# Tuning a nanobody interface against Q9YBD5

Target, the protein with UniProt accession Q9YBD5 (possibly one domain of it): MEGEGLLVRKIRSGVVIDHIPPGRAFTMLKALGLLPPRGYRWRIAVVINAESSKLGRKDILKIEGYKPRQRDLEVLGIIAPGATFNVIEDYKVVEKVKLKLPEESQGVLRCPNPTCITRKEREKAVSKMVLVSQDPPAYRCVYCGTTVMGDEIHDLISP

Starting nanobody (VHH, 119 residues): EVQLVESGGGVVQPGGSLRLSCAASGFWFSIEAMSWVRQAPGKGPEWVSSIFSNSGRTMYADSVKGRFTISRDNSKNTLYLQMNSLRPEDTALYYCAKDIWSWLKHDWSSQGTLVTVSS

In the starting model, the site had three chemically distinct parts. Target residues D151, E152 and D155 formed an acidic helical patch beside L156. Target R110 and R119 supplied positive charge around a loop carrying P112 and P114. Target F26 and L35 offered a hydrophobic surface next to K30.

The structures and effects on binding described here are a prediction model's best estimates, and none was measured. Each candidate was made from the baseline, the best design up to that point, and compared with it. Residues are numbered sequentially along each chain, without an antibody numbering scheme.

## Facing the acidic helix

With F52H, predicted binding was weaker than for the starting nanobody. The binder's F52 had rested against target E152, D155 and L156, whereas the histidine candidate could not be placed reliably on the target. Histidine is smaller and more polar than phenylalanine and may have covered the helix less well, although the uncertain structure could not confirm this.

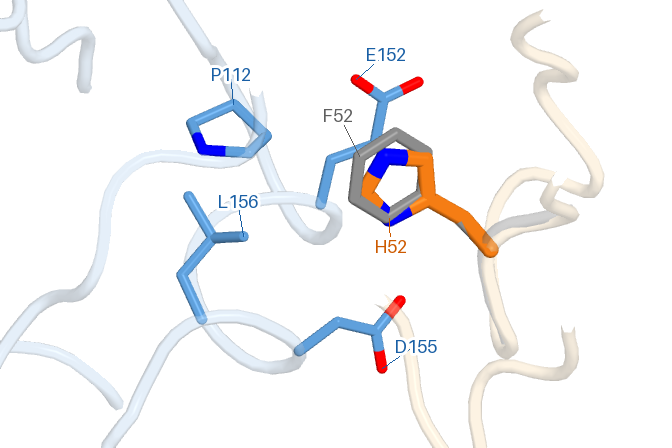
F52H near target P112, E152, D155 and L156, with the old side chain in gray, the new one in orange and target residues in blue. Here and below, any dashes link polar atoms that lie close in one sampled model; the discussion ignores those that don't recur across predictions.

F52R was also predicted to diminish binding. An arginine might seem a natural partner for target E152 and D155, but no dependable binding arrangement emerged to replace the phenylalanine's contacts. Acidic side chains also have carbon atoms to pack against, and a broad ring may have mattered more here than an opposite charge.

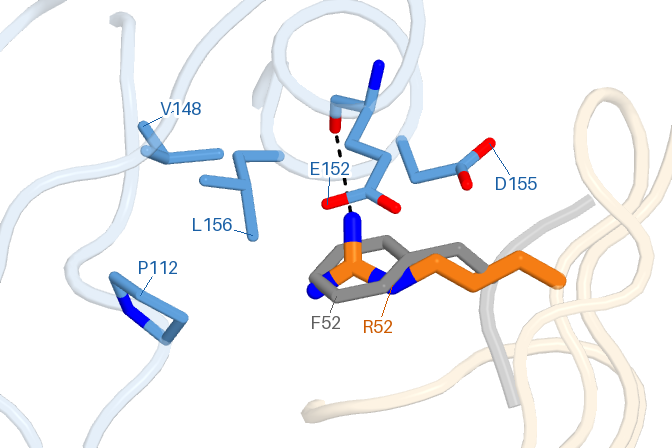
F52R with target P112, V148, E152, D155 and L156.

The F52Y candidate was expected to be a stronger binder, and it became the baseline. Y52 kept the packing against target E152 and D155 but gave up L156, while elsewhere binder D99 gained a salt bridge to target R110. Unlike histidine or arginine, tyrosine preserves the six-membered ring, and its hydroxyl plausibly suited the polar surroundings. No hydrogen bond from that hydroxyl appeared, however, so part of the benefit may have been indirect.

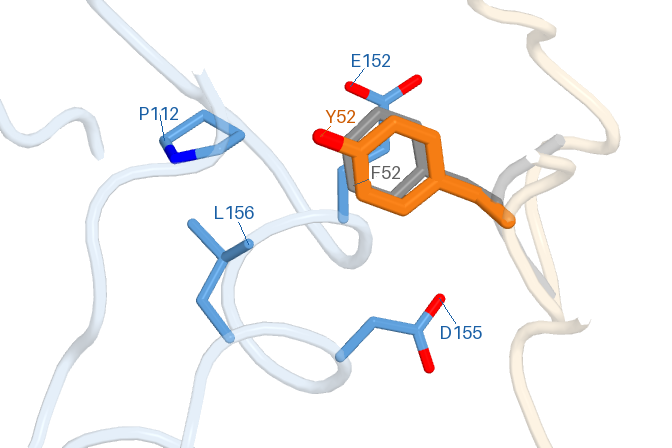
F52Y with target P112, E152, D155 and L156.

R57Y made predicted binding much weaker. Binder R57 had both lain against target E152 and formed a salt bridge with it, and after the substitution the nanobody's position became uncertain. Tyrosine cannot supply that positive charge. Positions 52 and 57 thus appeared to serve the same glutamate in different ways, one with a ring and the other with an ion pair.

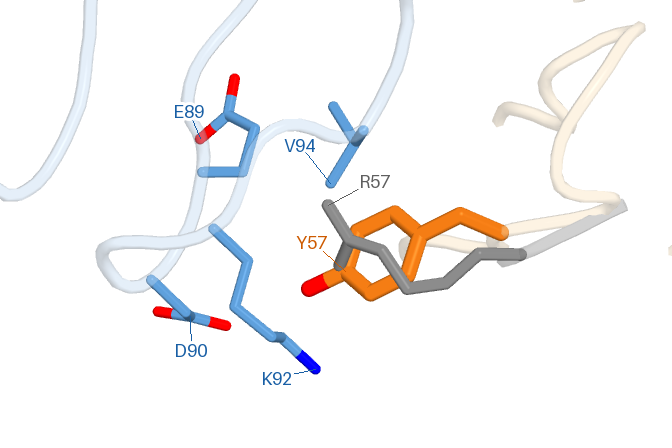
R57Y, with the old binder laid onto the new pose and target E89, D90, K92 and V94 drawn.

## Around target P112 and R119

I100L left predicted binding essentially unchanged and was not kept. In the baseline, binder I100 only grazed target R119, while L100 made a backbone hydrogen bond to it. Binder W28 and W103 also gained packing on target P36 and P114, respectively, and binder N54 hydrogen-bonded to the backbone of target D151, but the D99 salt bridge was lost. Swapping one aliphatic side chain for another of equal size seemed to reshuffle contacts without a net benefit.

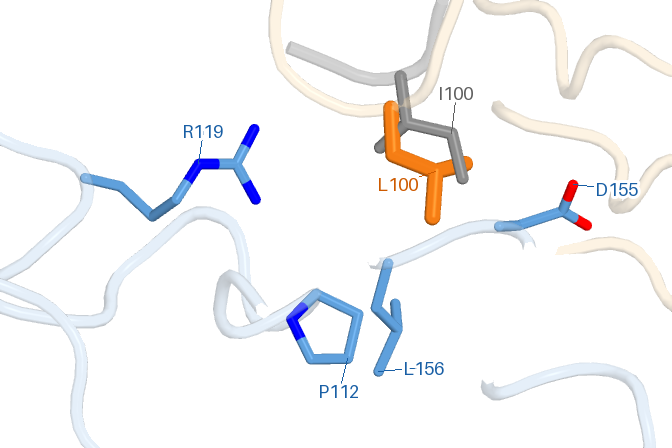
I100L with target P112, R119, D155 and L156.

I100Y was expected to give a weaker binder. Y100 packed against target P112 and R119, hydrogen-bonded to the backbone of P112, and bonded to R119 through its own backbone. Binder E1 gained packing and a salt bridge with target R38, and the N54 bond to target D151 appeared again. These added contacts did not explain the outcome. One possibility is that accommodating the hydroxyl held the ring in a less useful position.

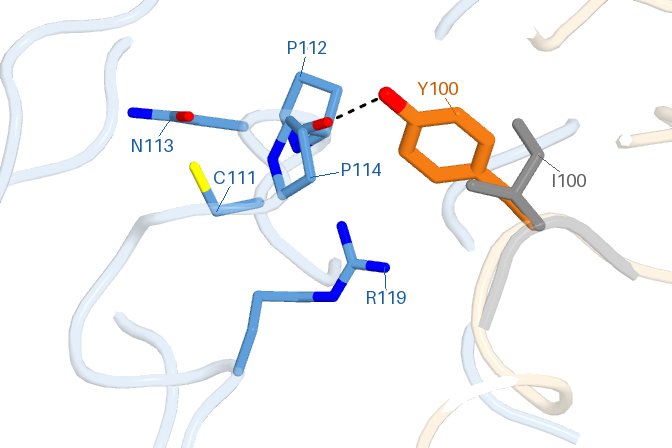
I100Y with target C111, P112, N113, P114 and R119.

I100F was predicted to boost binding and joined F52Y in the baseline. Where isoleucine had hardly engaged the target, F100 lay against P112, D155 and L156 and made the backbone hydrogen bond to R119. Binder W28 gained a hydrogen bond to the backbone of target P36, and the D99 salt bridge disappeared. All three replacements at position 100 bonded to R119, so that bond alone could not account for the gain. Only phenylalanine bridged the proline loop and the helix, which suggested that a flat, wholly nonpolar ring fitted this space best.

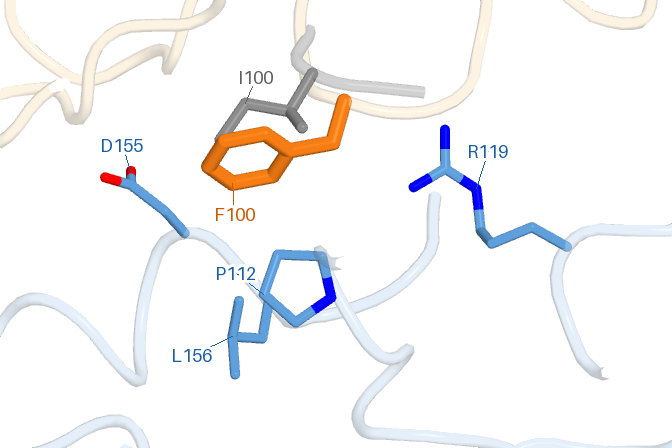
I100F with target P112, R119, D155 and L156.

## The surface at target F26 and L35

Predicted binding fell sharply with W28P. Binder W28 had covered target F26, L35 and P36 and hydrogen-bonded to the P36 backbone, but the proline candidate yielded no trustworthy complex. Proline lacks tryptophan's broad surface and restricts the backbone, so it may have both removed a hydrophobic anchor and distorted the binder's loop.

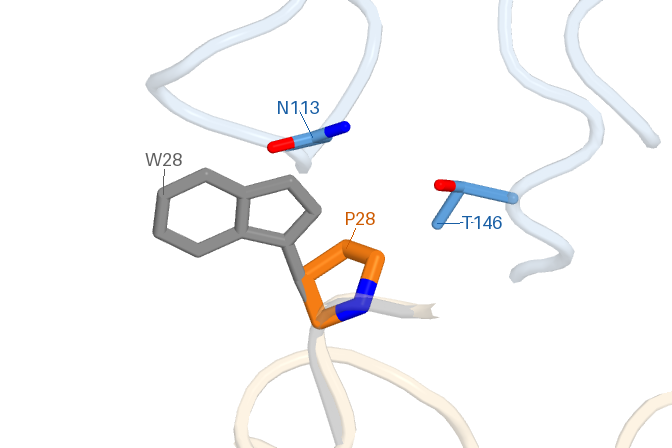
W28P, with the old binder laid onto the new pose and target N113 and T146 drawn.

The I31W candidate was expected to bind about as well as the baseline, which stayed in place. Binder I31 had packed against target K30 and made a backbone hydrogen bond to it. W31 spread over target F26, K30 and L35 without that bond, and binder N54 bonded to the backbone of target D151. Meanwhile, W28 lost its F26 contact and P36 hydrogen bond, and R57 lost its packing on target E152. The two tryptophans may have competed for one surface, so that the extra bulk largely replaced existing contacts.

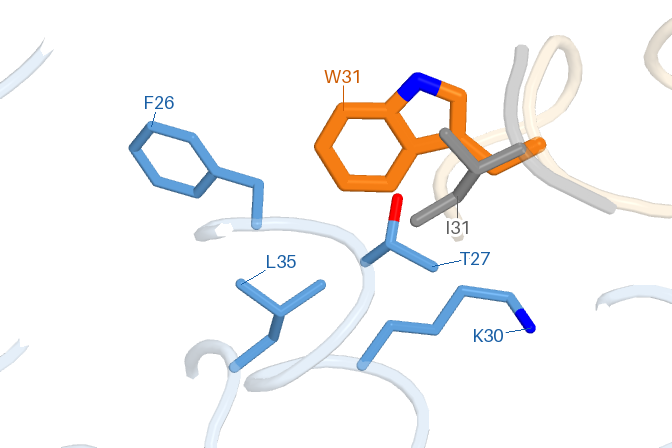
I31W with target F26, T27, K30 and L35.

## The target's arginine pair and D155

L104M made no appreciable difference to predicted binding and was set aside. Binder L104 had only brushed target R119 and E121, whereas methionine packed against R119. Binder N54 bonded to the backbone of target D151, and binder K105 reached target E121 but also came near the like-charged R110. Binder W101 lost its packing on R119 and its bond to the backbone of target C111, and W28 lost its P36 bond. The gains and losses appeared to cancel.

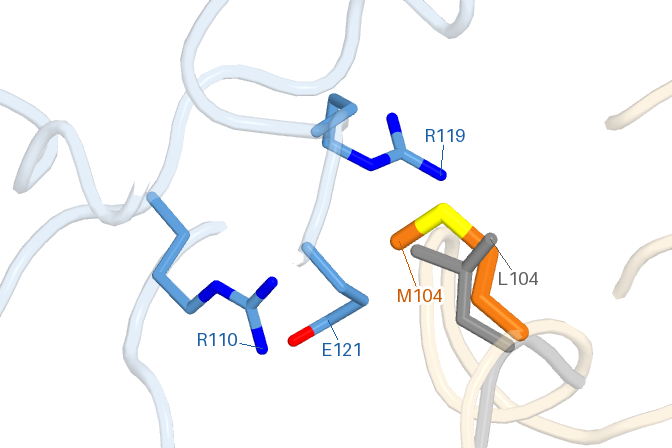
L104M with target R110, R119 and E121.

A33R was predicted to diminish binding greatly. The binder's small A33 had sat directly against target D155, and with arginine the model found no convincing way to dock the nanobody. Binder residues 52, 53 and 100 already surrounded that aspartate, so there was probably too little room for a long side chain, even one of complementary charge.

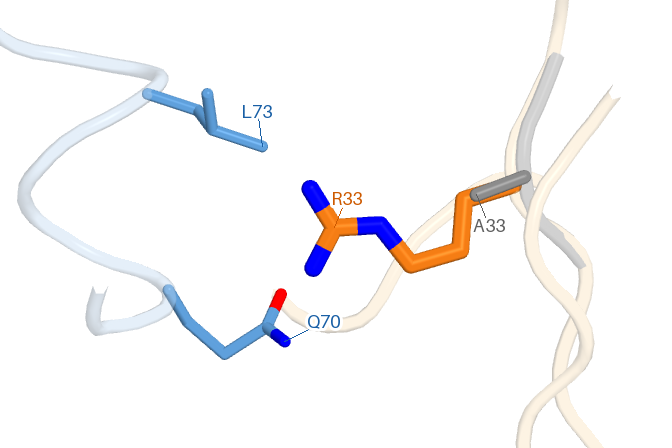
A33R, with the old binder laid onto the new pose and target Q70 and L73 drawn.

With L104E, predicted binding was stronger, and the substitution was carried forward alongside F52Y and I100F. In place of leucine's glancing contacts, E104 formed salt bridges with both target R110 and R119. The hydrogen bonds from binder W28 to target P36 and from binder W101 to target C111 were lost, as they had been with methionine. The comparison suggested that charge pairing offered more at this position than additional neutral packing.

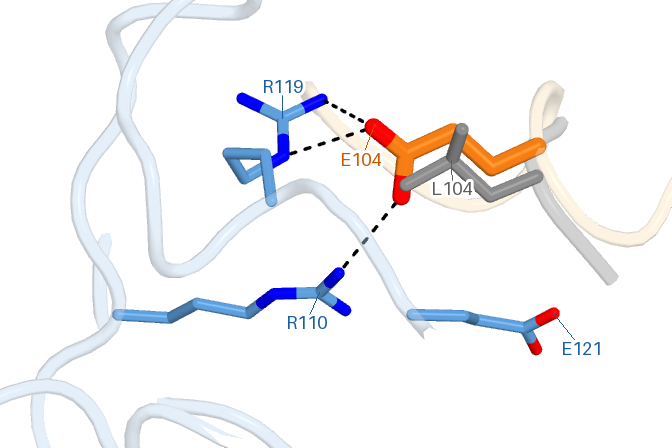
L104E with target R110, R119 and E121.

## The binder's tryptophans at 28 and 101

The W28N candidate was expected to be a far weaker binder. In this baseline, W28 still lay on target F26 and L35, while asparagine left the complex without a reliable geometry. Asparagine does not constrain the backbone as proline does, so the two results together pointed to loss of the large hydrophobic ring as the likely common cause.

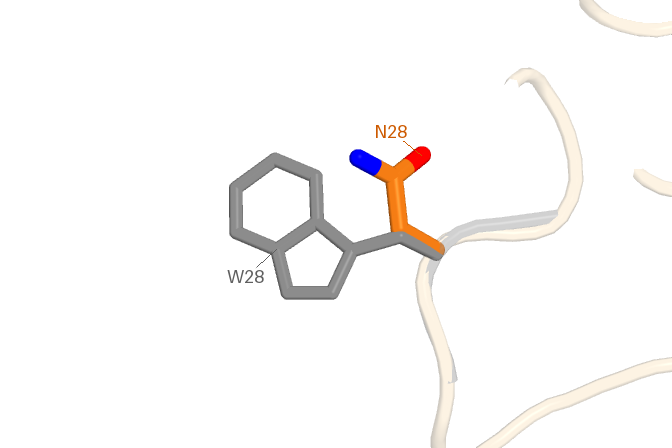
W28N, with the old binder laid onto the new pose and no target residue close enough to be drawn.

W101E made predicted binding much weaker. Binder W101 had packed against target R110, R119 and L156. Glutamate still touched both arginines and formed salt bridges with them, but no longer reached L156. Binder D99 gained a salt bridge to target R110 and N54 a hydrogen bond to target D151, while binder E104 came close to the like-charged target E121. Packing was also lost between binder W28 and target L35, binder E32 and target K30, and binder F100 and target D155. The tryptophan probably helped seat the whole interface, a role that extra salt bridges could not fill.

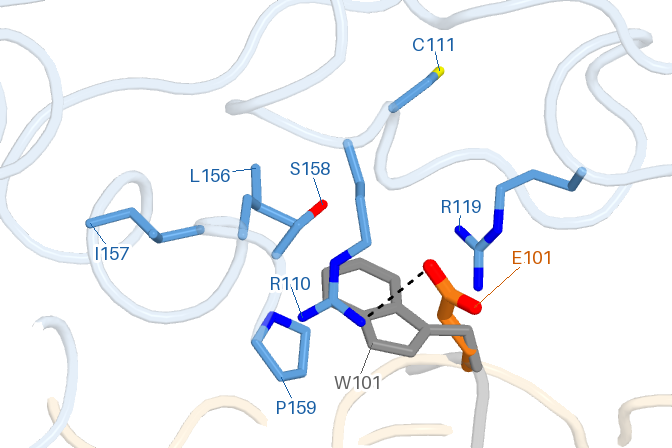
W101E with target R110, C111, R119, L156, I157, S158 and P159.

## The interface as a whole

The best design combined F52Y+I100F+L104E. Its complex was modelled with confidence, and its predicted binding was much stronger than that of the starting nanobody.

Final sequence: EVQLVESGGGVVQPGGSLRLSCAASGFWFSIEAMSWVRQAPGKGPEWVSSIYSNSGRTMYADSVKGRFTISRDNSKNTLYLQMNSLRPEDTALYYCAKDFWSWEKHDWSSQGTLVTVSS

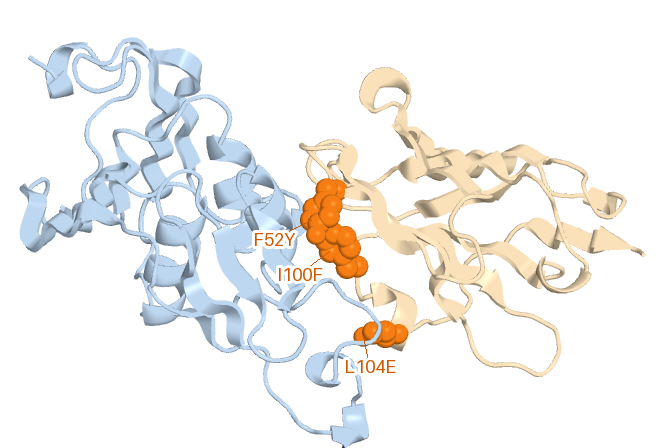
The whole final complex, with the target in pale blue, the binder in pale orange and the side chains of F52Y+I100F+L104E as orange spheres.

For this target, the predictions favored a binder with aromatic packing supported by well-placed charges. The rings were W28 on the target's F26 and L35, Y52 along its acidic helix, F100 between P112 and that helix, and W101 against R110, R119 and L156. The preferred charges were R57 opposite target E152 and E104 opposite the arginine pair, with a small residue retained at binder position 33. Binder E32, S53 and S55 also made polar contacts, although they were never varied.

The predictions argued against trading a packed ring for a complementary charge at 52 or 101, shrinking the ring at 52, removing it at 28, removing the charge at 57, crowding position 33, or adding a hydroxyl to the ring at 100. A bulkier side chain at 31 and similar hydrophobic replacements at 100 and 104 offered no predicted advantage.